Side-chain edits in a minibinder against a Campylobacter fetus substrate binding protein

The starting design was a 72-residue minibinder that laid two helices and adjoining loops against a tripartite tricarboxylate transporter substrate binding protein from Campylobacter fetus. All structures and binding effects described here were inferred by computation, not observed.

Target sequence: MKKSVKLAFSVAILLSLTNSLQAFEPKKPTCLAPAKPGGGFDLTCKIAANSFAATHLLNKPMIVNFMPGGVGAVAYNHVIGQKPNDGDVIVAFSSGSALNIAQGKFGKYNENAVRWLDGKFKELPTAKEQGYDVVWSTWRGYYMGPKVSDTQYDFWVEKFKKLSQTDEFKKERDLRGLQPFTMVGSEFDHFVKSEVAKFKSMAREAGLVK

Starting binder sequence: SSPAAERSYFRLLALFFRRMAREAEERYGPRGRFPGLDPRHPGARRAIRDFLDDFEMSPEQKRRLFDYLERQ

Predicted structure:
Amino acid sequence: MKKSVKLAFSVAILLSLTNSLQAFEPKKPTCLAPAKPGGGFDLTCKIAANSFAATHLLNKPMIVNFMPGGVGAVAYNHVIGQKPNDGDVIVAFSSGSALNIAQGKFGKYNENAVRWLDGKFKELPTAKEQGYDVVWSTWRGYYMGPKVSDTQYDFWVEKFKKLSQTDEFKKERDLRGLQPFTMVGSEFDHFVKSEVAKFKSMAREAGLVK
Amino acid sequence: SSPAAERSYFRLLALFFRRMAREAEERYGPRGRFPGLDPRHPGARRAIRDFLDDFEMSPEQKRRLFDYLERQ
């Protein structure tokens, strides 16, 4: 009962530790839409909620909450100040909100103040309707609070990666006129920061910032 | 808020839509011209309206924005 029992105890301990390390699941997955119901932020949250429900990639249904004000500025300040480490909450965001960050309309916070999660491109087909093979696009996406753990953040990055590959998401994408291109994690983080830099240049040209 | 602040914000939006149009024009080659974001074109108006869905603009502010864009 000496070596065999010690080996069995060691294996049981390792299995218990491994199970604990894989335990993060959102208890109340929430998409915060920084607008009144019925607008583009609501739609952005519903794309995620409906697609996650249809694919069963989350253990709990995602709920959509609303917090209007400042084209996302109120929600941005709320998440950073009140919920900086909430791993259950993703927040809808848009190229329009990024344009307002570039103007300094988000208070003291800028594009470096959150964890950028996932981005989608919305087709604006006006050039194609005029007979040119060109698509203008805006973008939408999600961020998380600045103090969410890497484990929580990586969970969501992996879920959005899996989601983007599903037929259920493709159906939502096509219904909403989204392009078949997405960005997640560090790629989207770089993209947002690059876009805000472009918008700062335009804001200076417009005389809104220095 | 103030009329001056609104006009400056409309100028920023006009520059943004012009940048979008310029990026589209690059795909037509050296001699081609895309006419830009013409606010009178039905497709361009829909695109601007869709972009503005997330903005907290009243219907009157949107009307003034389109009037501004048409004068540019």
């Amino acid at each position: 009962m000496k070596k065999s029992v010690k080996l069995a105890f060691s294996v049981a301990i390792l299995l218990s530790l491994t199970n604990s390390l894989q335990a993060f699941e959102p208890k109340k997955p929430t998409c915060l839409a920084p607008a009144k119901p019925g607008g583009g932020f609501d739609l952005t949250c519903k794309i995620a909620a409906n697609s996650f429900a249809a694919t069963h990639l989350l253990n709990k249904p995602m709920i959509v909450n609303f917090m209007p004000g400042g084209v996302g500025a109120v929600a941005y300040n709320h998440v950073i100040g009140q919920k900086p480490n909430d791993g259950d909450v993703i927040v809808a965001f848009s190229s329009g909100s990024a344009l307002n960050i570039a103007q300094g309309k988000f208070g003291k916070y800028n594009e470096n103040a959150v964890r950028w999660l996932d981005g989608k491109f919305k087709e604006l087909p006006t050039a194609k309707e005029q007979g040119y093979d060109v698509v203008w696009s805006t973008w939408r996406g999600y961020y998380m609070g600045p103090k969410v753990s890497d484990t929580q953040y990586d969970f969501w990055v992996e879920k959005f990666k899996k989601l983007s590959q599903t037929d259920e998401f493709k159906k939502e994408r096509d219904l909403r006129g989204l392009q078949p291109f997405t960005m997640v994690g560090s790629e989207f983080d770089h993209f947002v920061k690059s876009e805000v830099a472009k918008f700062k240049s335009m804001a200076r040209e417009a005389g809104l910032v220095k | 808020s103030s009329p001056a602040a609104e006009r400056s914000y409309f100028r920023l939006l006009a520059l943004f839509f012009r940048r979008m149009a310029r990026e589209a024009e690059e795909r037509y080659g050296p001699r081609g011209r895309f006419p830009g974001l013409d606010p009178r074109h039905p497709g361009a108006r829909r695109a601007i309206r869709d972009f503005l869905d997330d903005f907290e603009m009243s219907p009157e502010q949107k009307r003034r924005l389109f009037d501004y864009l048409e004068r540019q």

On the binder's first helix, Leu12 and Phe16 met a largely hydrophobic target patch around Leu99 and Met202, while Met20, Ala21 and Ala24 rested against target Trp136. On the second, Phe51 touched target Gly96 and Thr138, and Arg46 and Asp54 formed salt bridges with target Glu129 and Arg140, respectively. Each binder mutant was made from, and compared with, the best design so far, called the incumbent.

1. For glycine 36 to isoleucine with aspartate 53 to glutamate, the prediction was essentially unaltered binding. Loop residue Ile36 found no steady partner. The longer Glu53 reached from the second helix to form a salt bridge with target Lys122, but binder Ala47 lost target Leu124, perhaps offsetting the gain.

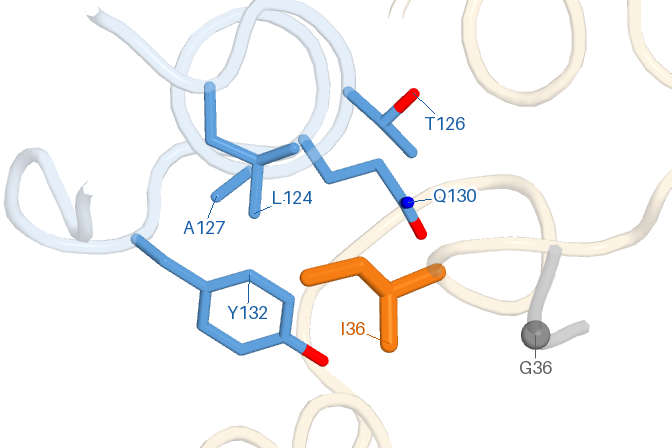
Glycine 36 to isoleucine near target Thr126, Gln130 and Tyr132, with the old residue gray, the new side chain orange and target residues blue. Here and below, any dashes link polar atoms that lie close in one sampled model; the text goes by what most predictions agree on, which may be fewer bonds.

2. Changing serine 8 to isoleucine and glutamate 56 to tyrosine greatly decreased predicted affinity. Ser8, in the first helix, had touched target Leu208, and loop residue Glu56 had hydrogen-bonded to the backbone of target Gly70. The mutant could not be placed reliably, leaving the cause unresolved.

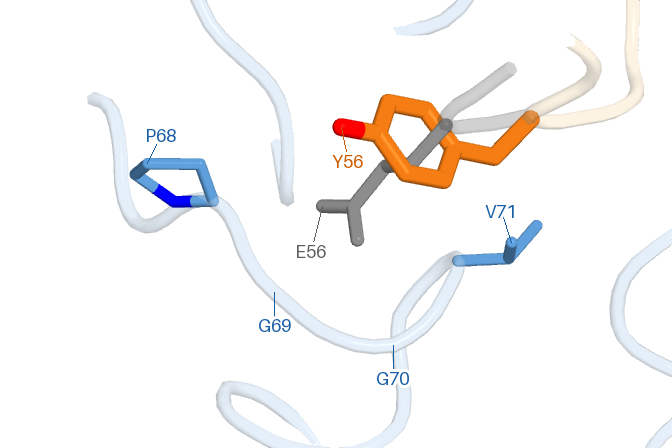
Glutamate 56 to tyrosine beside target Gly69, Gly70 and Val71.

3. With alanine 44 to leucine and glutamate 56 to asparagine, computed affinity was neither appreciably raised nor lowered. In the second helix, Leu44 reached target Trp136, whereas alanine had only grazed target Thr126. Asn56 lost the backbone hydrogen bond, and binder Phe16 and Phe34 left target Met202 and Trp136, respectively. Gains and losses may have cancelled.

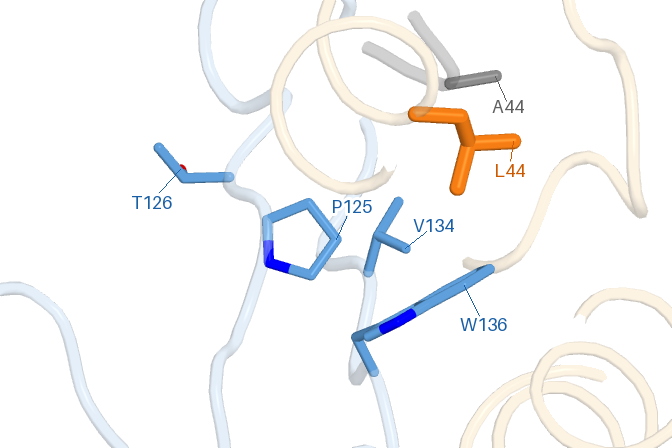
Alanine 44 to leucine beside target Thr126 and Trp136.

4. The mutant carrying leucine 13 to aspartate and phenylalanine 51 to glutamine was predicted to bind far more loosely. No dependable arrangement emerged. Leu13 had brushed target Leu99, and Phe51 had covered target Gly96 and Thr138, so either polar replacement may have been costly to bury.

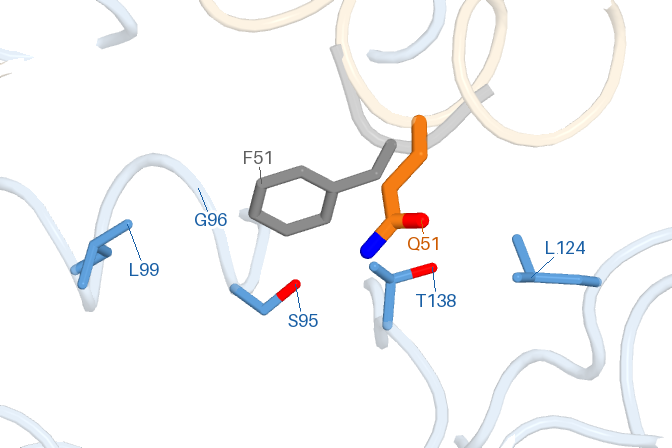
Phenylalanine 51 to glutamine among target Gly96, Leu124 and Thr138.

5. Arginine 11 to isoleucine with phenylalanine 51 to asparagine amounted to a large predicted setback. Arg11 had rested on target Ala206; the new contacts were uncertain. A second poor result with an amide at binder position 51 suggested a preference for nonpolar side chains, although neither mutant isolated that edit.

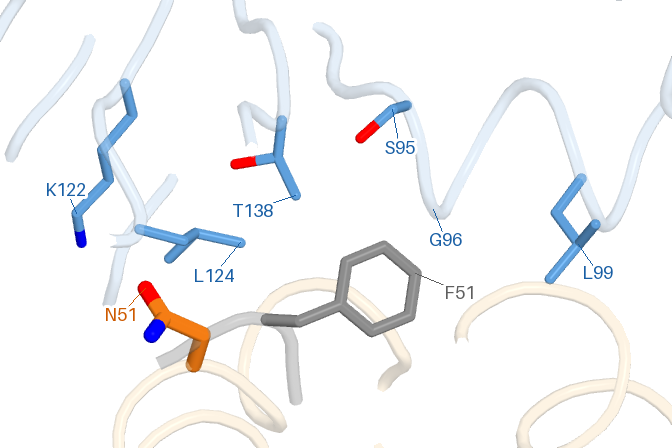
Phenylalanine 51 to asparagine, superimposed on the incumbent's pose, near target Gly96, Leu124 and Thr138.

6. For leucine 15 to tyrosine with arginine 46 to valine, modelling indicated impaired binding. Leu15 had lain against target Glu205, and Arg46 had paired with target Glu129. Valine could not supply that charge, but without a trustworthy placement the bulkier tyrosine remained equally suspect.

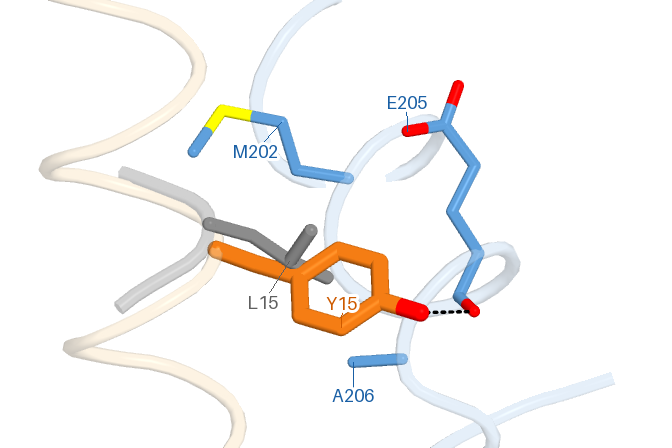
Leucine 15 to tyrosine beside target Met202, Glu205 and Ala206.

7. Changing serine 8 to lysine and phenylalanine 51 to valine increased predicted affinity. Lys8 kept the contact with target Leu208, while Val51 retained target Thr138 and exchanged Gly96 for Leu124. A compact hydrophobic side chain may have fitted these strand residues better, though the credit could not be divided. Both edits were carried forward.

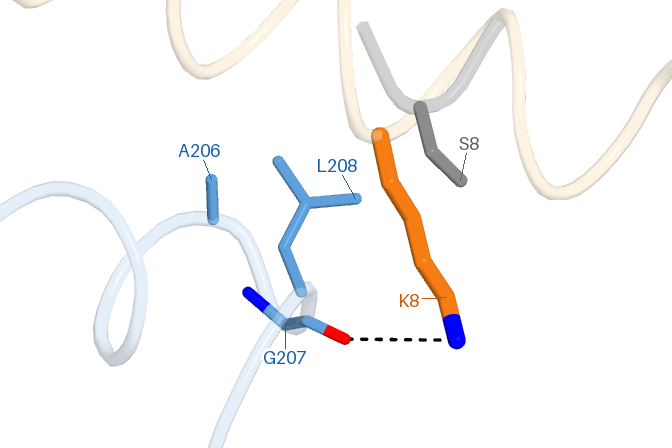
Serine 8 to lysine beside target Ala206, Gly207 and Leu208.

8. With leucine 12 to lysine and methionine 20 to tyrosine, computed affinity fell far below that of the new incumbent. Leu12 had nestled among target Leu99, Gln103, Met202, Ala203 and Leu208, and Met20 against target Leu124 and Ser137. The mutant's position was uncertain, but a charge in that mostly nonpolar pocket was a plausible cause.

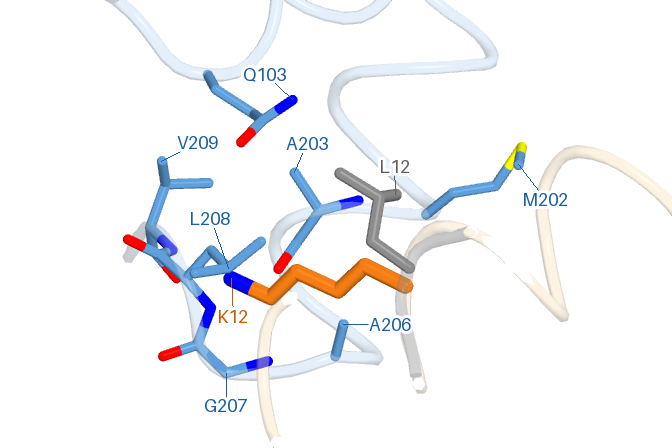
Leucine 12 to lysine, superimposed on the incumbent's pose, among target Gln103, Met202 and Leu208.

9. The mutant carrying histidine 41 to lysine and glutamate 56 to leucine was expected to bind more loosely. Loop residue Lys41 lost histidine's contacts with target Glu129 and Gln130. Leu56 touched target Val71, but its side chain could not replace glutamate's hydrogen bonds to the target backbone at Gly69 and Gly70. Binder Asp54 also left target Gly40 and Phe41.

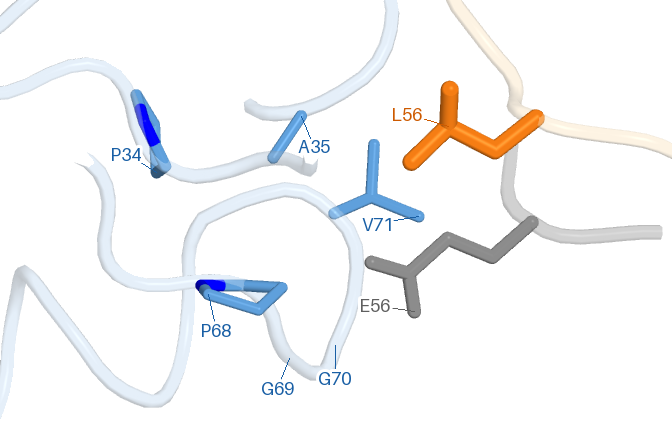
Glutamate 56 to leucine beside target Gly69, Gly70 and Val71.

10. Tyrosine 9 to lysine with glutamate 56 to arginine was a large setback in predicted binding. Tyr9 had leaned on target Gln103, whereas Lys9 sat near target Lys105, probably with some repulsion. Arg56 held no steady contact in place of glutamate's hydrogen bonds, and binder Asp54 again left target Gly40 and Phe41.

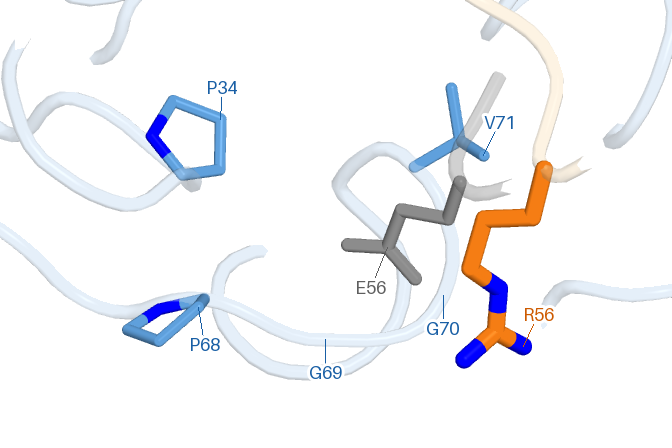
Glutamate 56 to arginine near target Pro34, Gly69 and Gly70.

11. For leucine 15 to valine with aspartate 50 to tyrosine, the prediction was severely impaired binding. Asp50 had only skimmed target Arg140, whereas Tyr50 engaged target Lys122, Leu124 and Pro125. However, Val15 lost target Glu205, and binder Lys8 and Leu12 lost target Leu208 and Met202, respectively. The second helix's gains may have come at the expense of the first helix's fit.

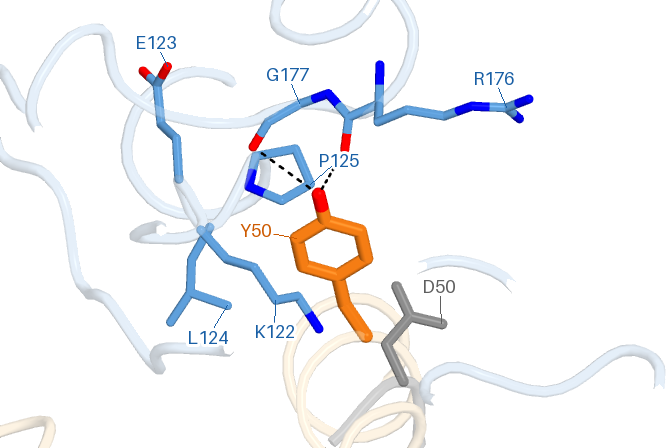
Aspartate 50 to tyrosine beside target Lys122, Leu124 and Pro125.

12. Changing phenylalanine 16 to valine and phenylalanine 55 to leucine increased modelled affinity. Val16 kept target Leu99 and Phe199 but gave up Ser95 and Met202, and Leu55 kept only target Gly96. Binder Tyr9 and Ile48 gained target Leu208 and Trp136, respectively, so smaller side chains may have let the helices settle better, even though binder Asp54 left target Gly40 and Phe41. This mutant became the incumbent.

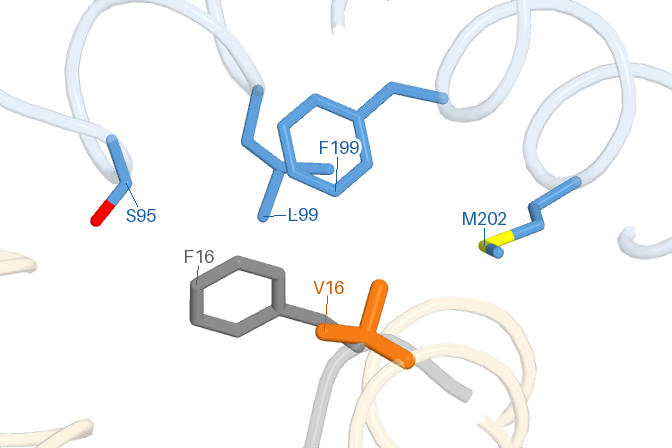
Phenylalanine 16 to valine among target Leu99, Phe199 and Met202.

13. With arginine 11 to tyrosine and phenylalanine 34 to tyrosine, predicted affinity stayed about level with the incumbent's. Tyr11, like arginine, hydrogen-bonded to target Glu205 and touched Ala206. Loop residue Tyr34 traded packing against target Val134 and Trp136 for a hydrogen bond to Thr126, possibly an even exchange. Neither edit was kept.

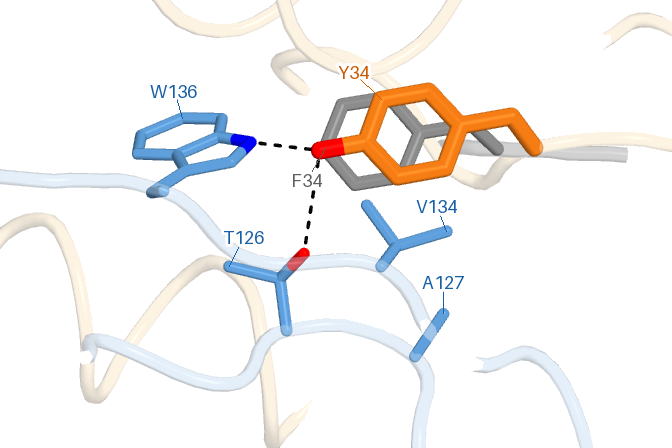
Phenylalanine 34 to tyrosine near target Thr126, Val134 and Trp136.

14. The mutant carrying lysine 8 to tyrosine and tyrosine 9 to isoleucine was predicted to bind much more loosely. Lys8 had contacted target Gly207 and Leu208, and Tyr9 had spanned target Gln103 and Leu208. The new shapes may have fitted this edge poorly, but no reliable structure showed how.

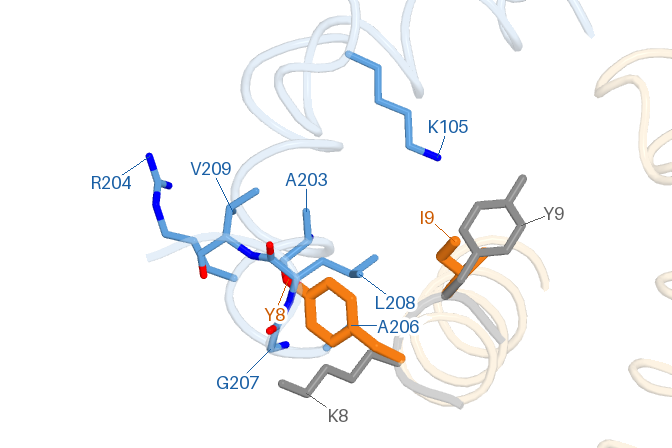
Lysine 8 to tyrosine and tyrosine 9 to isoleucine, superimposed on the incumbent's pose, near target Lys105, Gly207 and Leu208.

15. Lysine 8 to arginine with phenylalanine 17 to leucine was computed to be a roughly neutral change. Arg8, also long and positive, preserved lysine's contacts. Leu17 settled against target Trp136, which phenylalanine had scarcely reached, but binder Ile48 lost that ring and binder Arg46 lost its salt bridge. The incumbent stood.

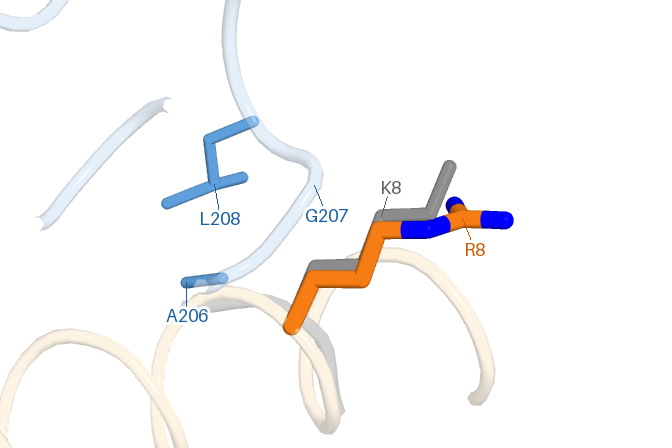
Lysine 8 to arginine beside target Gly207 and Leu208.

16. For leucine 15 to arginine with alanine 47 to glycine, modelling indicated impaired binding. Arg15 kept leucine's contacts and added a salt bridge with target Glu205. Gly47, however, lost most of alanine's contact with target Trp136 and may have destabilized the second helix. Binder Arg27 also approached the like charge of target Lys122.

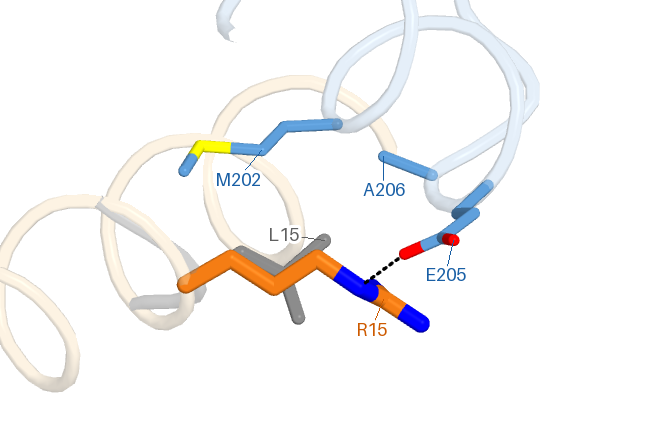
Leucine 15 to arginine beside target Met202 and Glu205.

17. Changing alanine 44 to glutamine increased predicted affinity. Alanine had lacked a steady partner, whereas the longer Gln44 lay against target Thr126 and Trp136, probably filling unused space. Binder Arg46 and Glu56 also gained hydrogen bonds to the target backbone at Pro125 and Gly70, respectively. Made alone, this edit could be credited with the gain, and it was kept.

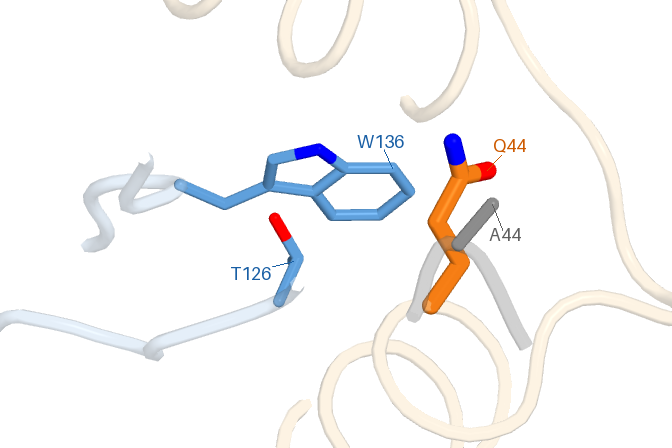
Alanine 44 to glutamine beside target Thr126 and Trp136.

Mutant 17 was the best design overall, carrying Lys8, Val16, Gln44, Val51 and Leu55. It was predicted to bind far better than the start, with a confidently modelled interface.

Final binder sequence: SSPAAERKYFRLLALVFRRMAREAEERYGPRGRFPGLDPRHPGQRRAIRDVLDDLEMSPEQKRRLFDYLERQ

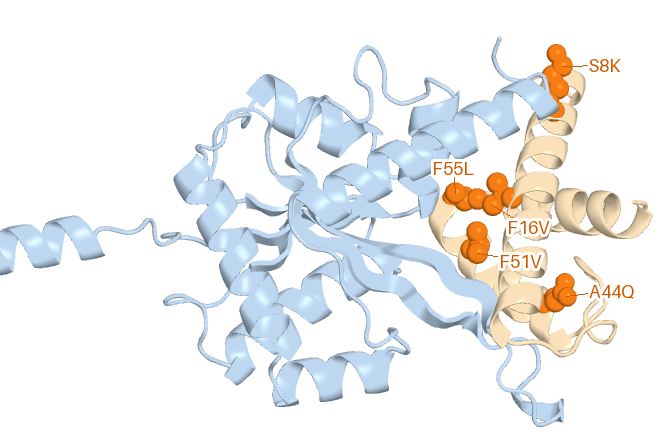
The final complex, with the target pale blue, the binder pale orange and side chains that differ from the start as orange spheres.

Overall, the predictions favored a binder covering two largely hydrophobic target surfaces. At the patch around target Leu99, Met202 and Leu208, the favored binder presented aliphatic Leu12, Leu15 and Val16, flanked by Tyr9 and a long basic residue at position 8. Around target Trp136, it presented nonpolar residues from both helices, including Met20, Ala47 and Ile48, with glutamine at position 44. Smaller aliphatic residues were favored over phenylalanine at binder positions 16, 51 and 55, although only within paired edits. Binder Arg46, Asp50 and Asp54 supplied salt bridges, and Glu56 hydrogen-bonded to a target loop.

The predictions disfavored mutants with lysine at binder position 9 or 12, an amide at 51, glycine at 47, or a hydrophobic or positive residue at 56, again always alongside another edit. Added contacts did not ensure better predicted binding when existing packing was lost.